A phenylalanine on a loop of cytidine deaminase offers its aromatic ring to this binder. The enzyme, which converts cytidine to uridine, also presents neighbouring aromatic loops and the backbone at the start of a helix. The binder is an 89-residue, four-helix miniprotein. All structures and binding effects here are computed estimates that only experiment could confirm.

Target sequence: MVATKLESAAIEASKYAYVPYSKFPVGAALLTSDGKLFTGCNIENASFGLTNCAERTAIFKAVSEGHKELSEIAIFGETQEPVSPCGACRQVMAEFFEPTAKVTLIAKDGRTTLTTVRDLLPYSFTDLS

Starting binder: GLRLEQYRLYERTDAAYEDMMAVIAARDRMSRAEFKARLRAIRERYLGLARELRALYPRMGVPPERRALAMVPNRRQFFEAVFDYWMNQ

Predicted starting complex, target first:
């Protein structure tokens, strides 16, 4: 199976991860609505409120360069099963991606799970107040 | 409300992961037995939060076909990989 350009970028980004505590690199790559590519990797800190996930690294880079509409993201983890985003990252993704935006989760062996931003953070109309 | 309950569960699972990383960063300041005991306790807390999250989505009216990744606790596969690595050191 040949990895897409976006998937390859996420895998390559993980090689720059700073993960002395977890030992498990994560990389992310996203496309903006106008087709620009941004990448990120997880950057750990001994003070864990200061750790930054790969997804947020990529998103914040894109937003800080003026790209507030993001269309697709791939996330690679050096894990046996595809890794899902943490709660903070799910919330940040919901801020900048359309609910139907494609999310590709990639495991160490290249297996993928395809999902959407909506499926990662589903909503309920019963909580409207 | 249920949305607030969802946010608090996500926040607490992120905090459990942060606690695990803090224990790892401090491991040279505790015995190997204490280190492993603290990791196990954090994992039990994490798994309890995962059960609460799994129970929440039916209550929020999320249809069964949309629950799979929503019910996966924050970064569960990553959490388990890190736990397994350090338990075997």
């Amino acid at each position: 199976m040949v990895a897409t350009k976006l998937e390859s970028a996420a895998i390559e980004a993980s090689k720059y991860a700073y993960v002395p505590y977890s030992k498990f690199p994560v990389g992310a790559a996203l496309l903006t609505s106008d087709g620009k590519l941004f990448t990120g990797c997880n950057i750990e800190n001994a003070s864990f409120g200061l750790t930054n996930c790969a997804e947020r690294t990529a998103i914040f880079k894109a937003v800080s360069e003026g790209h507030k509409e993001l269309s697709e993201i791939a996330i690679f983890g050096e894990t046996q099963e595809p890794v899902s985003p943490c709660g903070a990252c799910r919330q940040v993704m919901a801020e900048f991606f359309e609910p139907t935006a494609k999310v590709t989760l990639i495991a160490k062996d290249g297996r993928t799970t395809l999902t959407t931003v909506r499926d990662l953070l589903p909503y309920s109309f019963t909580d409207l107040s | 409300g249920l949305r607030l309950e969802q946010y608090r569960l996500y926040e607490r699972t992120d905090a459990a992961y942060e606690d695990m990383m803090a224990v790892i960063a401090a491991r040279d300041r505790m015995s190997r037995a204490e280190f492993k005991a603290r990791l196990r306790a954090i994992r039990e807390r994490y798994l309890g939060l995962a059960r609460e999250l799994r129970a929440l989505y039916p209550r929020m009216g999320v249809p069964p076909e949309r629950r799979a990744l929503a019910m996966v606790p924050n970064r569960r596969q990553f959490f388990e990989a890190v736990f397994d690595y350090w338990m075997n050191q």

The binder's first helix runs past target Tyr123, Gly87, Phe48 and Tyr21. Its middle section meets target Pro122 and Arg90, and its fourth helix lies against target Ser22, Lys23 and Phe24. Each round changes the binder and compares it with the baseline, the best design so far.

Round one pairs Asp14His with Val82Ala, and the prediction is a large loss in affinity. Binder Asp14 hydrogen-bonds to the backbone of target Gly87 and Ala88, where a helix begins and free amide groups suit a carboxylate. Histidine makes no steady contact. In the fourth helix, Ala82 keeps target Ser22 but loses Phe24, which valine reaches. Either loss could account for the result.

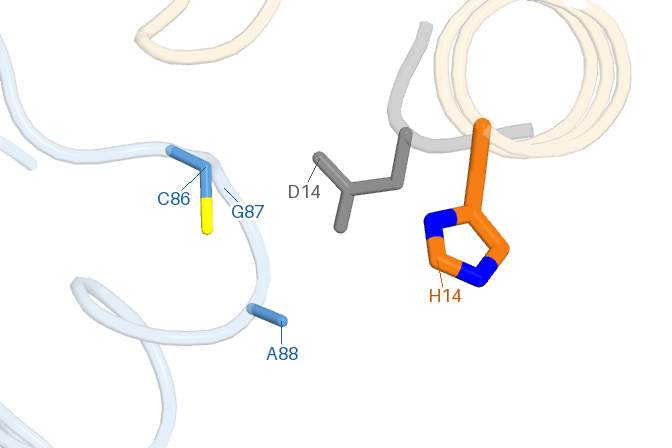
Asp14His near target Cys86, Gly87 and Ala88, with the old side chain gray, the new one orange and target residues blue. Here and below, any dashes link polar atoms that lie close in one sampled model; the discussion ignores those that don't recur across predictions.

The computed effect of Ala81Pro on binding is a large reduction. Both residues pack against target Phe24, but binder Tyr85 loses that ring and binder Arg75 loses its salt bridge to target Glu55. Proline cannot donate a backbone hydrogen bond, so it probably distorts the fourth helix and shifts its neighbours.

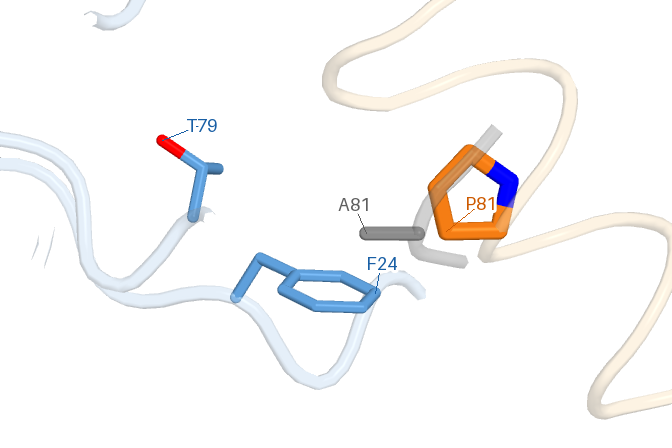
Ala81Pro near target Phe24 and Thr79.

Following Tyr57Arg and Tyr85Phe, the binder is expected to bind far less tightly. In the baseline, binder Tyr57 in the second helix rests on target Pro122, and binder Tyr85 on target Lys23 and Phe24. The variant has no reliable modelled pose. Trading a ring on proline for a charge is the more drastic change, but the two cannot be separated.

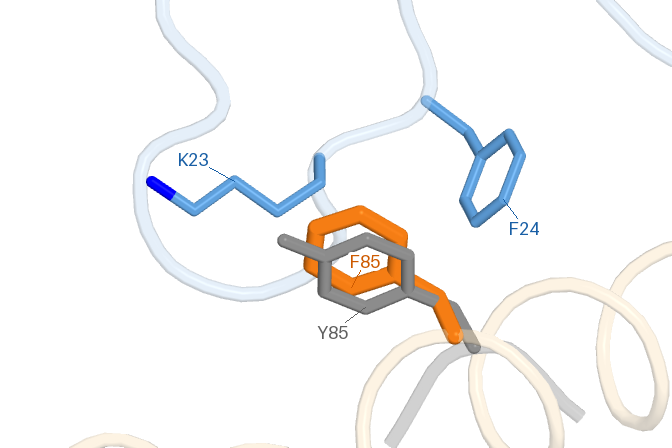
Tyr85Phe near target Lys23 and Phe24.

With Met60Gln in place, the binder is predicted to bind about as before. Met60, in the second helix, hydrogen-bonds to target Ser124 through its backbone, whereas glutamine packs against that serine. Binder Tyr10 also gains a hydrogen bond to the backbone of target Leu120. These differences apparently matter little, and methionine stays.

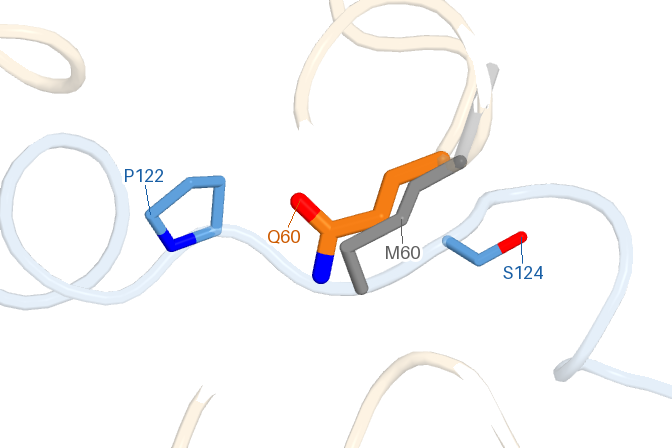
Met60Gln near target Pro122 and Ser124.

Against the baseline, Met21Leu likely wins on predicted binding. Leucine keeps methionine's contacts from the first helix to target Tyr21, Ser22 and Glu44, and adds Thr51. Binder Ala15 now reaches target Phe48, although binder Val72 loses a backbone hydrogen bond to target Arg90. A branched, less flexible hydrophobic side chain may fill this space better. Leu21 joins the baseline.

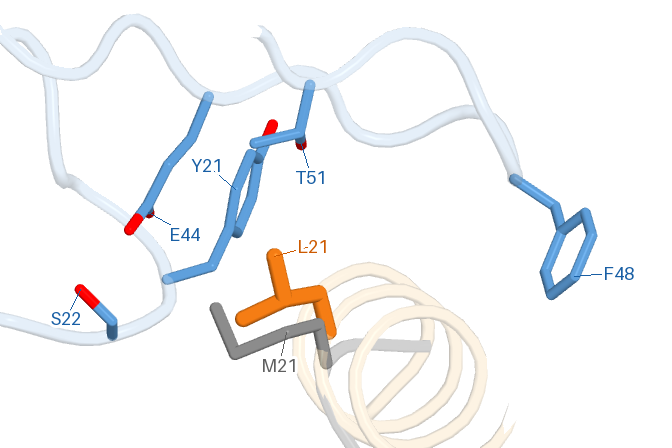
Met21Leu near target Tyr21, Ser22, Glu44, Phe48 and Thr51.

The next round combines Leu21Glu with Leu69Ile, for a large predicted loss in affinity. No dependable pose emerges to show the new contacts. Glutamate would put a negative charge beside target Glu44, where leucine packs, which is a plausible cause. However, binder Leu69 in the third helix packs on target Thr115, and the differently branched isoleucine may also disturb the fit.

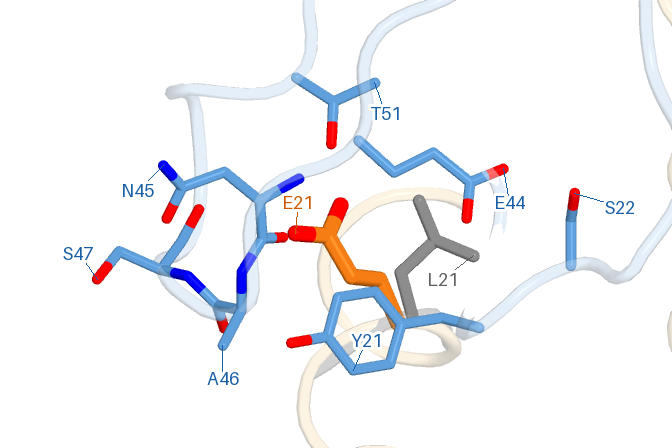
Leu21Glu laid onto the earlier design's pose, near target Tyr21, Ser22, Glu44 and Thr51.

The effect of Tyr17Leu with Ile24Arg is a sharp reduction in computed binding. Both sit in the first helix, where Tyr17 only grazes target Ser22 and Glu44, and Ile24 packs on target Tyr21. This variant cannot be placed with confidence either. Arginine may be a poor substitute for compact hydrophobic packing, especially near target Lys23, though losing the binder's tyrosine could contribute.

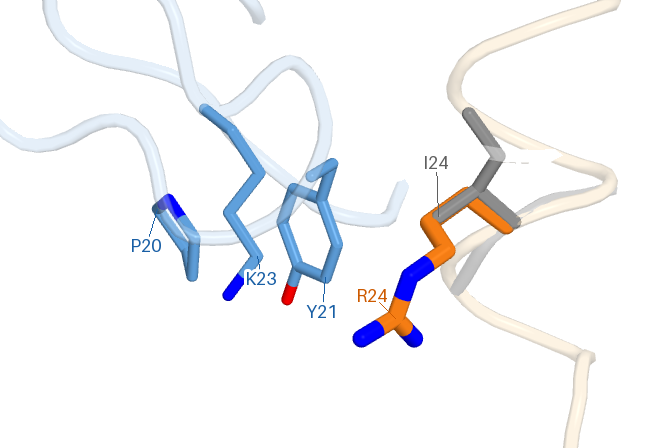
Ile24Arg laid onto the earlier design's pose, near target Pro20, Tyr21 and Lys23.

After Tyr85Gln, the binder is expected to hold the target less tightly. Glutamine packs on target Lys23, as tyrosine does in this baseline, and binder Arg75 and Gln77 even gain contacts around target Thr79, Pro82 and Ser84. The contacts do not explain the loss, although a broad ring may cover the lysine's hydrocarbon chain better than glutamine can.

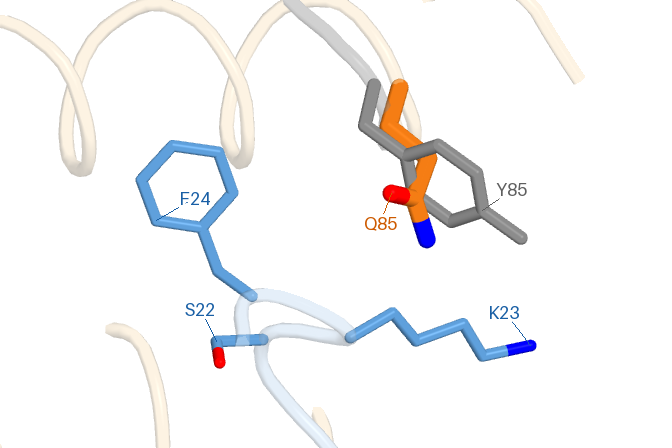
Tyr85Gln near target Ser22, Lys23 and Phe24.

Once Tyr10Trp and Ile24Val are made in the first helix, the modelled binding is looser. Tryptophan keeps tyrosine's packing on target Gly87, Arg90 and Leu121, and valine still meets target Tyr21. Binder Leu21, however, loses target Thr51. A bulkier ring at one end and a shorter side chain at the other may reseat the helix, but neither is tested alone.

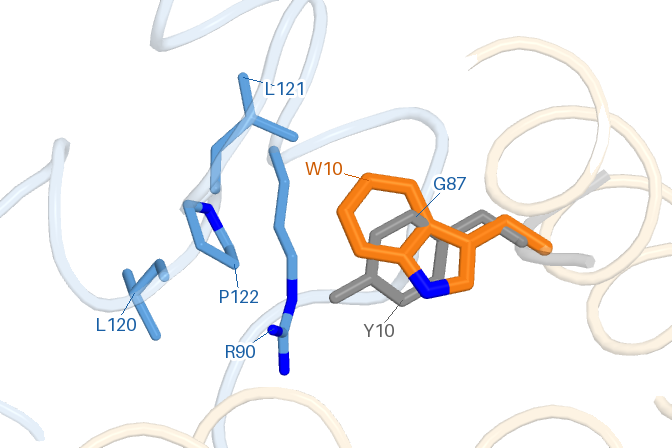
Tyr10Trp near target Gly87, Arg90, Leu121 and Pro122.

Compared with the baseline, Asp14Asn with Ala25Ser likely loses on predicted binding. Serine keeps alanine's contacts with target Tyr21 and Ala46. Asparagine gives up the hydrogen bonds to target Gly87 and Ala88 and merely brushes Cys86. Among shifts elsewhere, binder Gln6 and Tyr57 lose target Pro122. Histidine also drops the bonds at position 14, suggesting that this backbone prefers a carboxylate, though both replacements come with a second change.

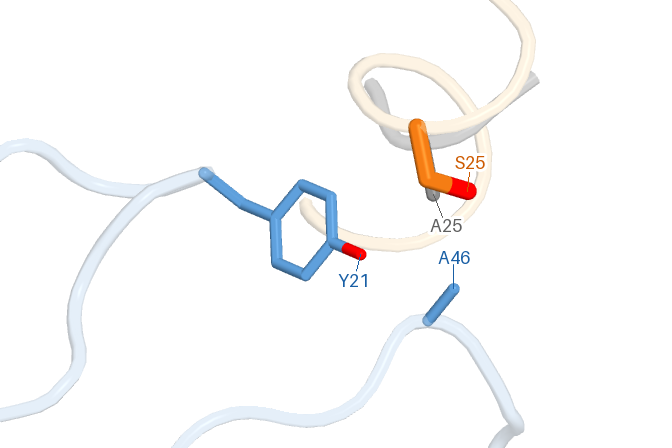
Ala25Ser near target Tyr21 and Ala46.

Variant Leu2Ile shows essentially no change in predicted affinity. Leucine, at the start of the first helix, has no lasting target contact, and isoleucine only skims target Asp127. The position seems too peripheral for this exchange to matter, so leucine remains.

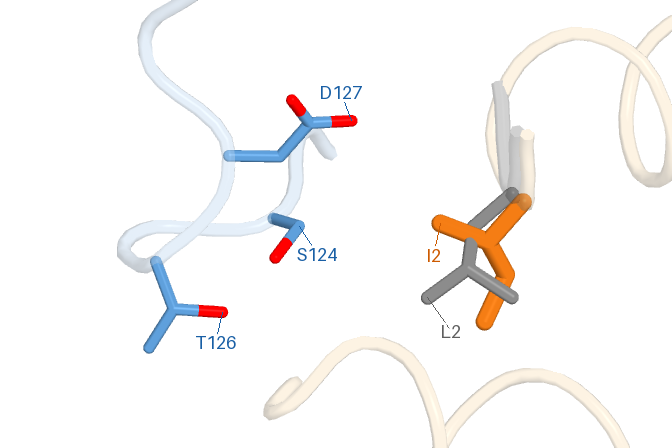
Leu2Ile near target Ser124, Thr126 and Asp127.

The computed effect of Ala22Ile with Phe78Leu is an improvement. Binder Ala22 hardly reaches target Ala46, whereas isoleucine packs on target Ser47 and Phe48, giving the ring a hydrophobic partner. In the fourth helix, Leu78 keeps target Phe24 and exchanges Val26 and Val83 for Thr79. Binder Tyr10 gains a hydrogen bond to the backbone of target Leu120, while binder Asp19 loses target Phe48 and binder Leu21 loses target Thr51. The new packing on Phe48 is a plausible explanation, but the credit belongs to the pair, and both enter the baseline.

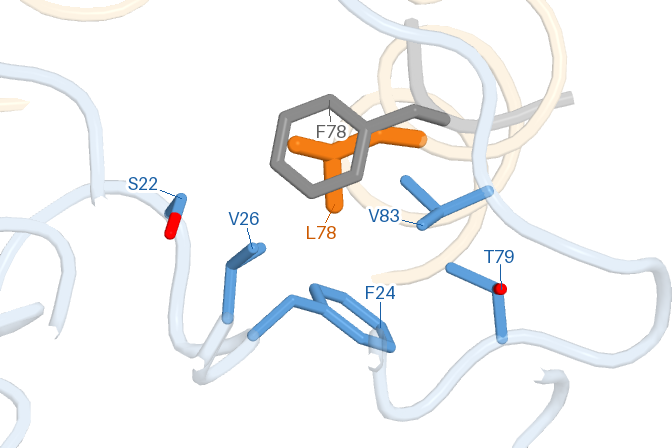
Phe78Leu near target Phe24, Val26, Thr79 and Val83.

Following Tyr10Leu, the binder should bind about as tightly as the baseline, by prediction. Leucine retains target Gly87 but gives up packing on Arg90 and Leu121 and the hydrogen bond to Leu120. Those contacts evidently add little in the model, or something unseen offsets their loss. Tyrosine is kept.

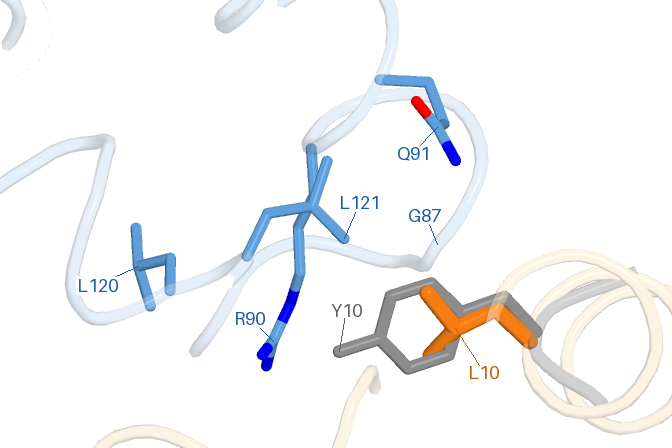
Tyr10Leu near target Gly87, Arg90, Leu120 and Leu121.

With Glu18Tyr and Arg66Trp installed, the binder is computed to bind more loosely. Binder Glu18 packs on target Phe48 and Gly49 and hydrogen-bonds to the Gly49 backbone. Tyrosine packs on Phe48 and Thr51 but lacks that bond. In the third helix, Trp66 packs on target Arg118, which arginine only grazes. Added packing here and elsewhere may not repay the lost hydrogen bond, though the tryptophan could carry its own cost.

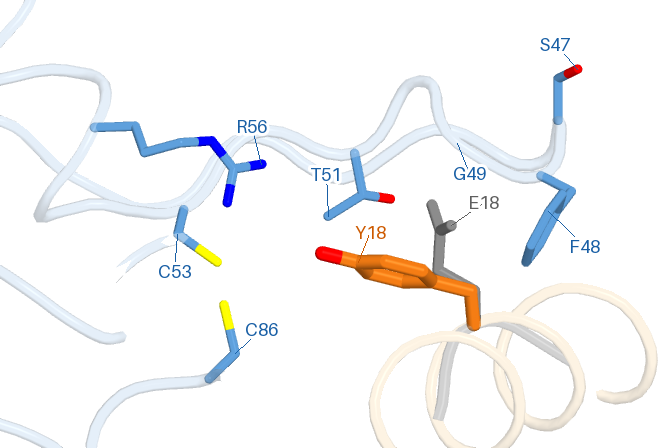
Glu18Tyr near target Phe48, Gly49 and Thr51.

Against the baseline, Ala15Val likely ties on predicted binding. Both side chains pack from the first helix onto target Phe48, and binder Gln77 gains a hydrogen bond to the backbone of target Pro82. Extra bulk on this side of the ring seems tolerated without reward, and alanine stays.

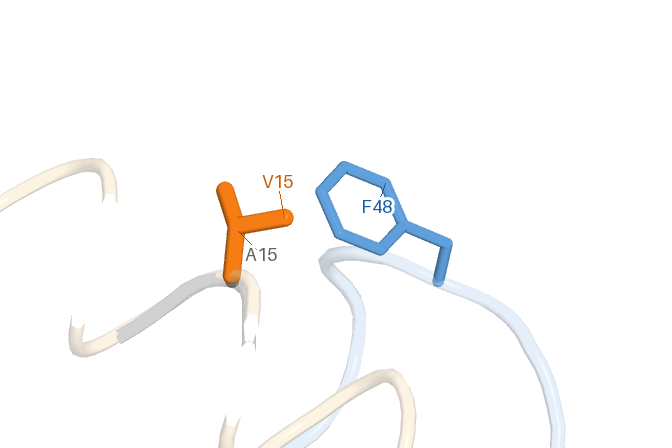
Ala15Val near target Phe48.

The combination of Arg3Pro and Val72Gln gives a predicted loss in affinity. Proline still packs on target Tyr123, and binder Gln6 gains target Leu121. In the loop after the third helix, binder Val72 hydrogen-bonds through its backbone to target Arg90, while glutamine only brushes Arg90 and Ser84. Since that bond also disappears in the favourable Met21Leu round, its loss is an incomplete explanation, and the proline may share responsibility.

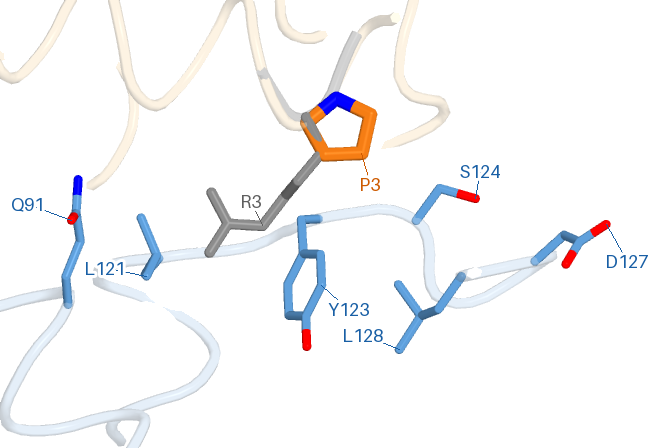
Arg3Pro near target Leu121, Tyr123, Ser124 and Asp127.

The best design overall carries Met21Leu, Ala22Ile and Phe78Leu. Its predicted binding is far better than the starting binder's, and its interface is modelled with confidence.

Final binder: GLRLEQYRLYERTDAAYEDMLIVIAARDRMSRAEFKARLRAIRERYLGLARELRALYPRMGVPPERRALAMVPNRRQLFEAVFDYWMNQ

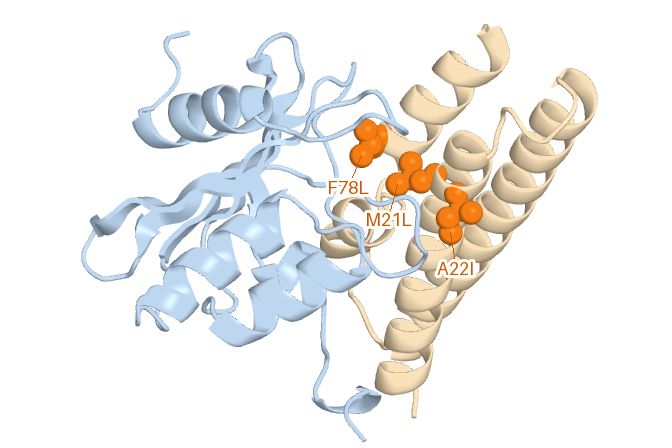
The whole final complex, with the target pale blue, the binder pale orange and side chains that differ from the start as orange spheres.

The predictions favor a first helix that combines carboxylates facing the target's backbone with branched hydrophobic side chains facing its aromatic loops. Binder Asp14 serves target Gly87 and Ala88, and binder Glu18 serves target Gly49. Binder Leu21 and Ile24 cover target Tyr21, and binder Ile22 meets target Phe48. In the fourth helix, binder Leu78, Ala81 and Val82 gather around target Phe24, with Tyr85 on target Lys23, while binder Tyr57 rests on target Pro122. Binder positions 2, 10, 15 and 60 each accept a replacement with little computed effect.

The clearest things to avoid are proline at binder position 81 and glutamine at 85. On the weaker evidence of paired changes, the predictions also argue against removing the carboxylates at 14 and 18, or placing charges at 21, 24 and 57, where the target meets nonpolar packing.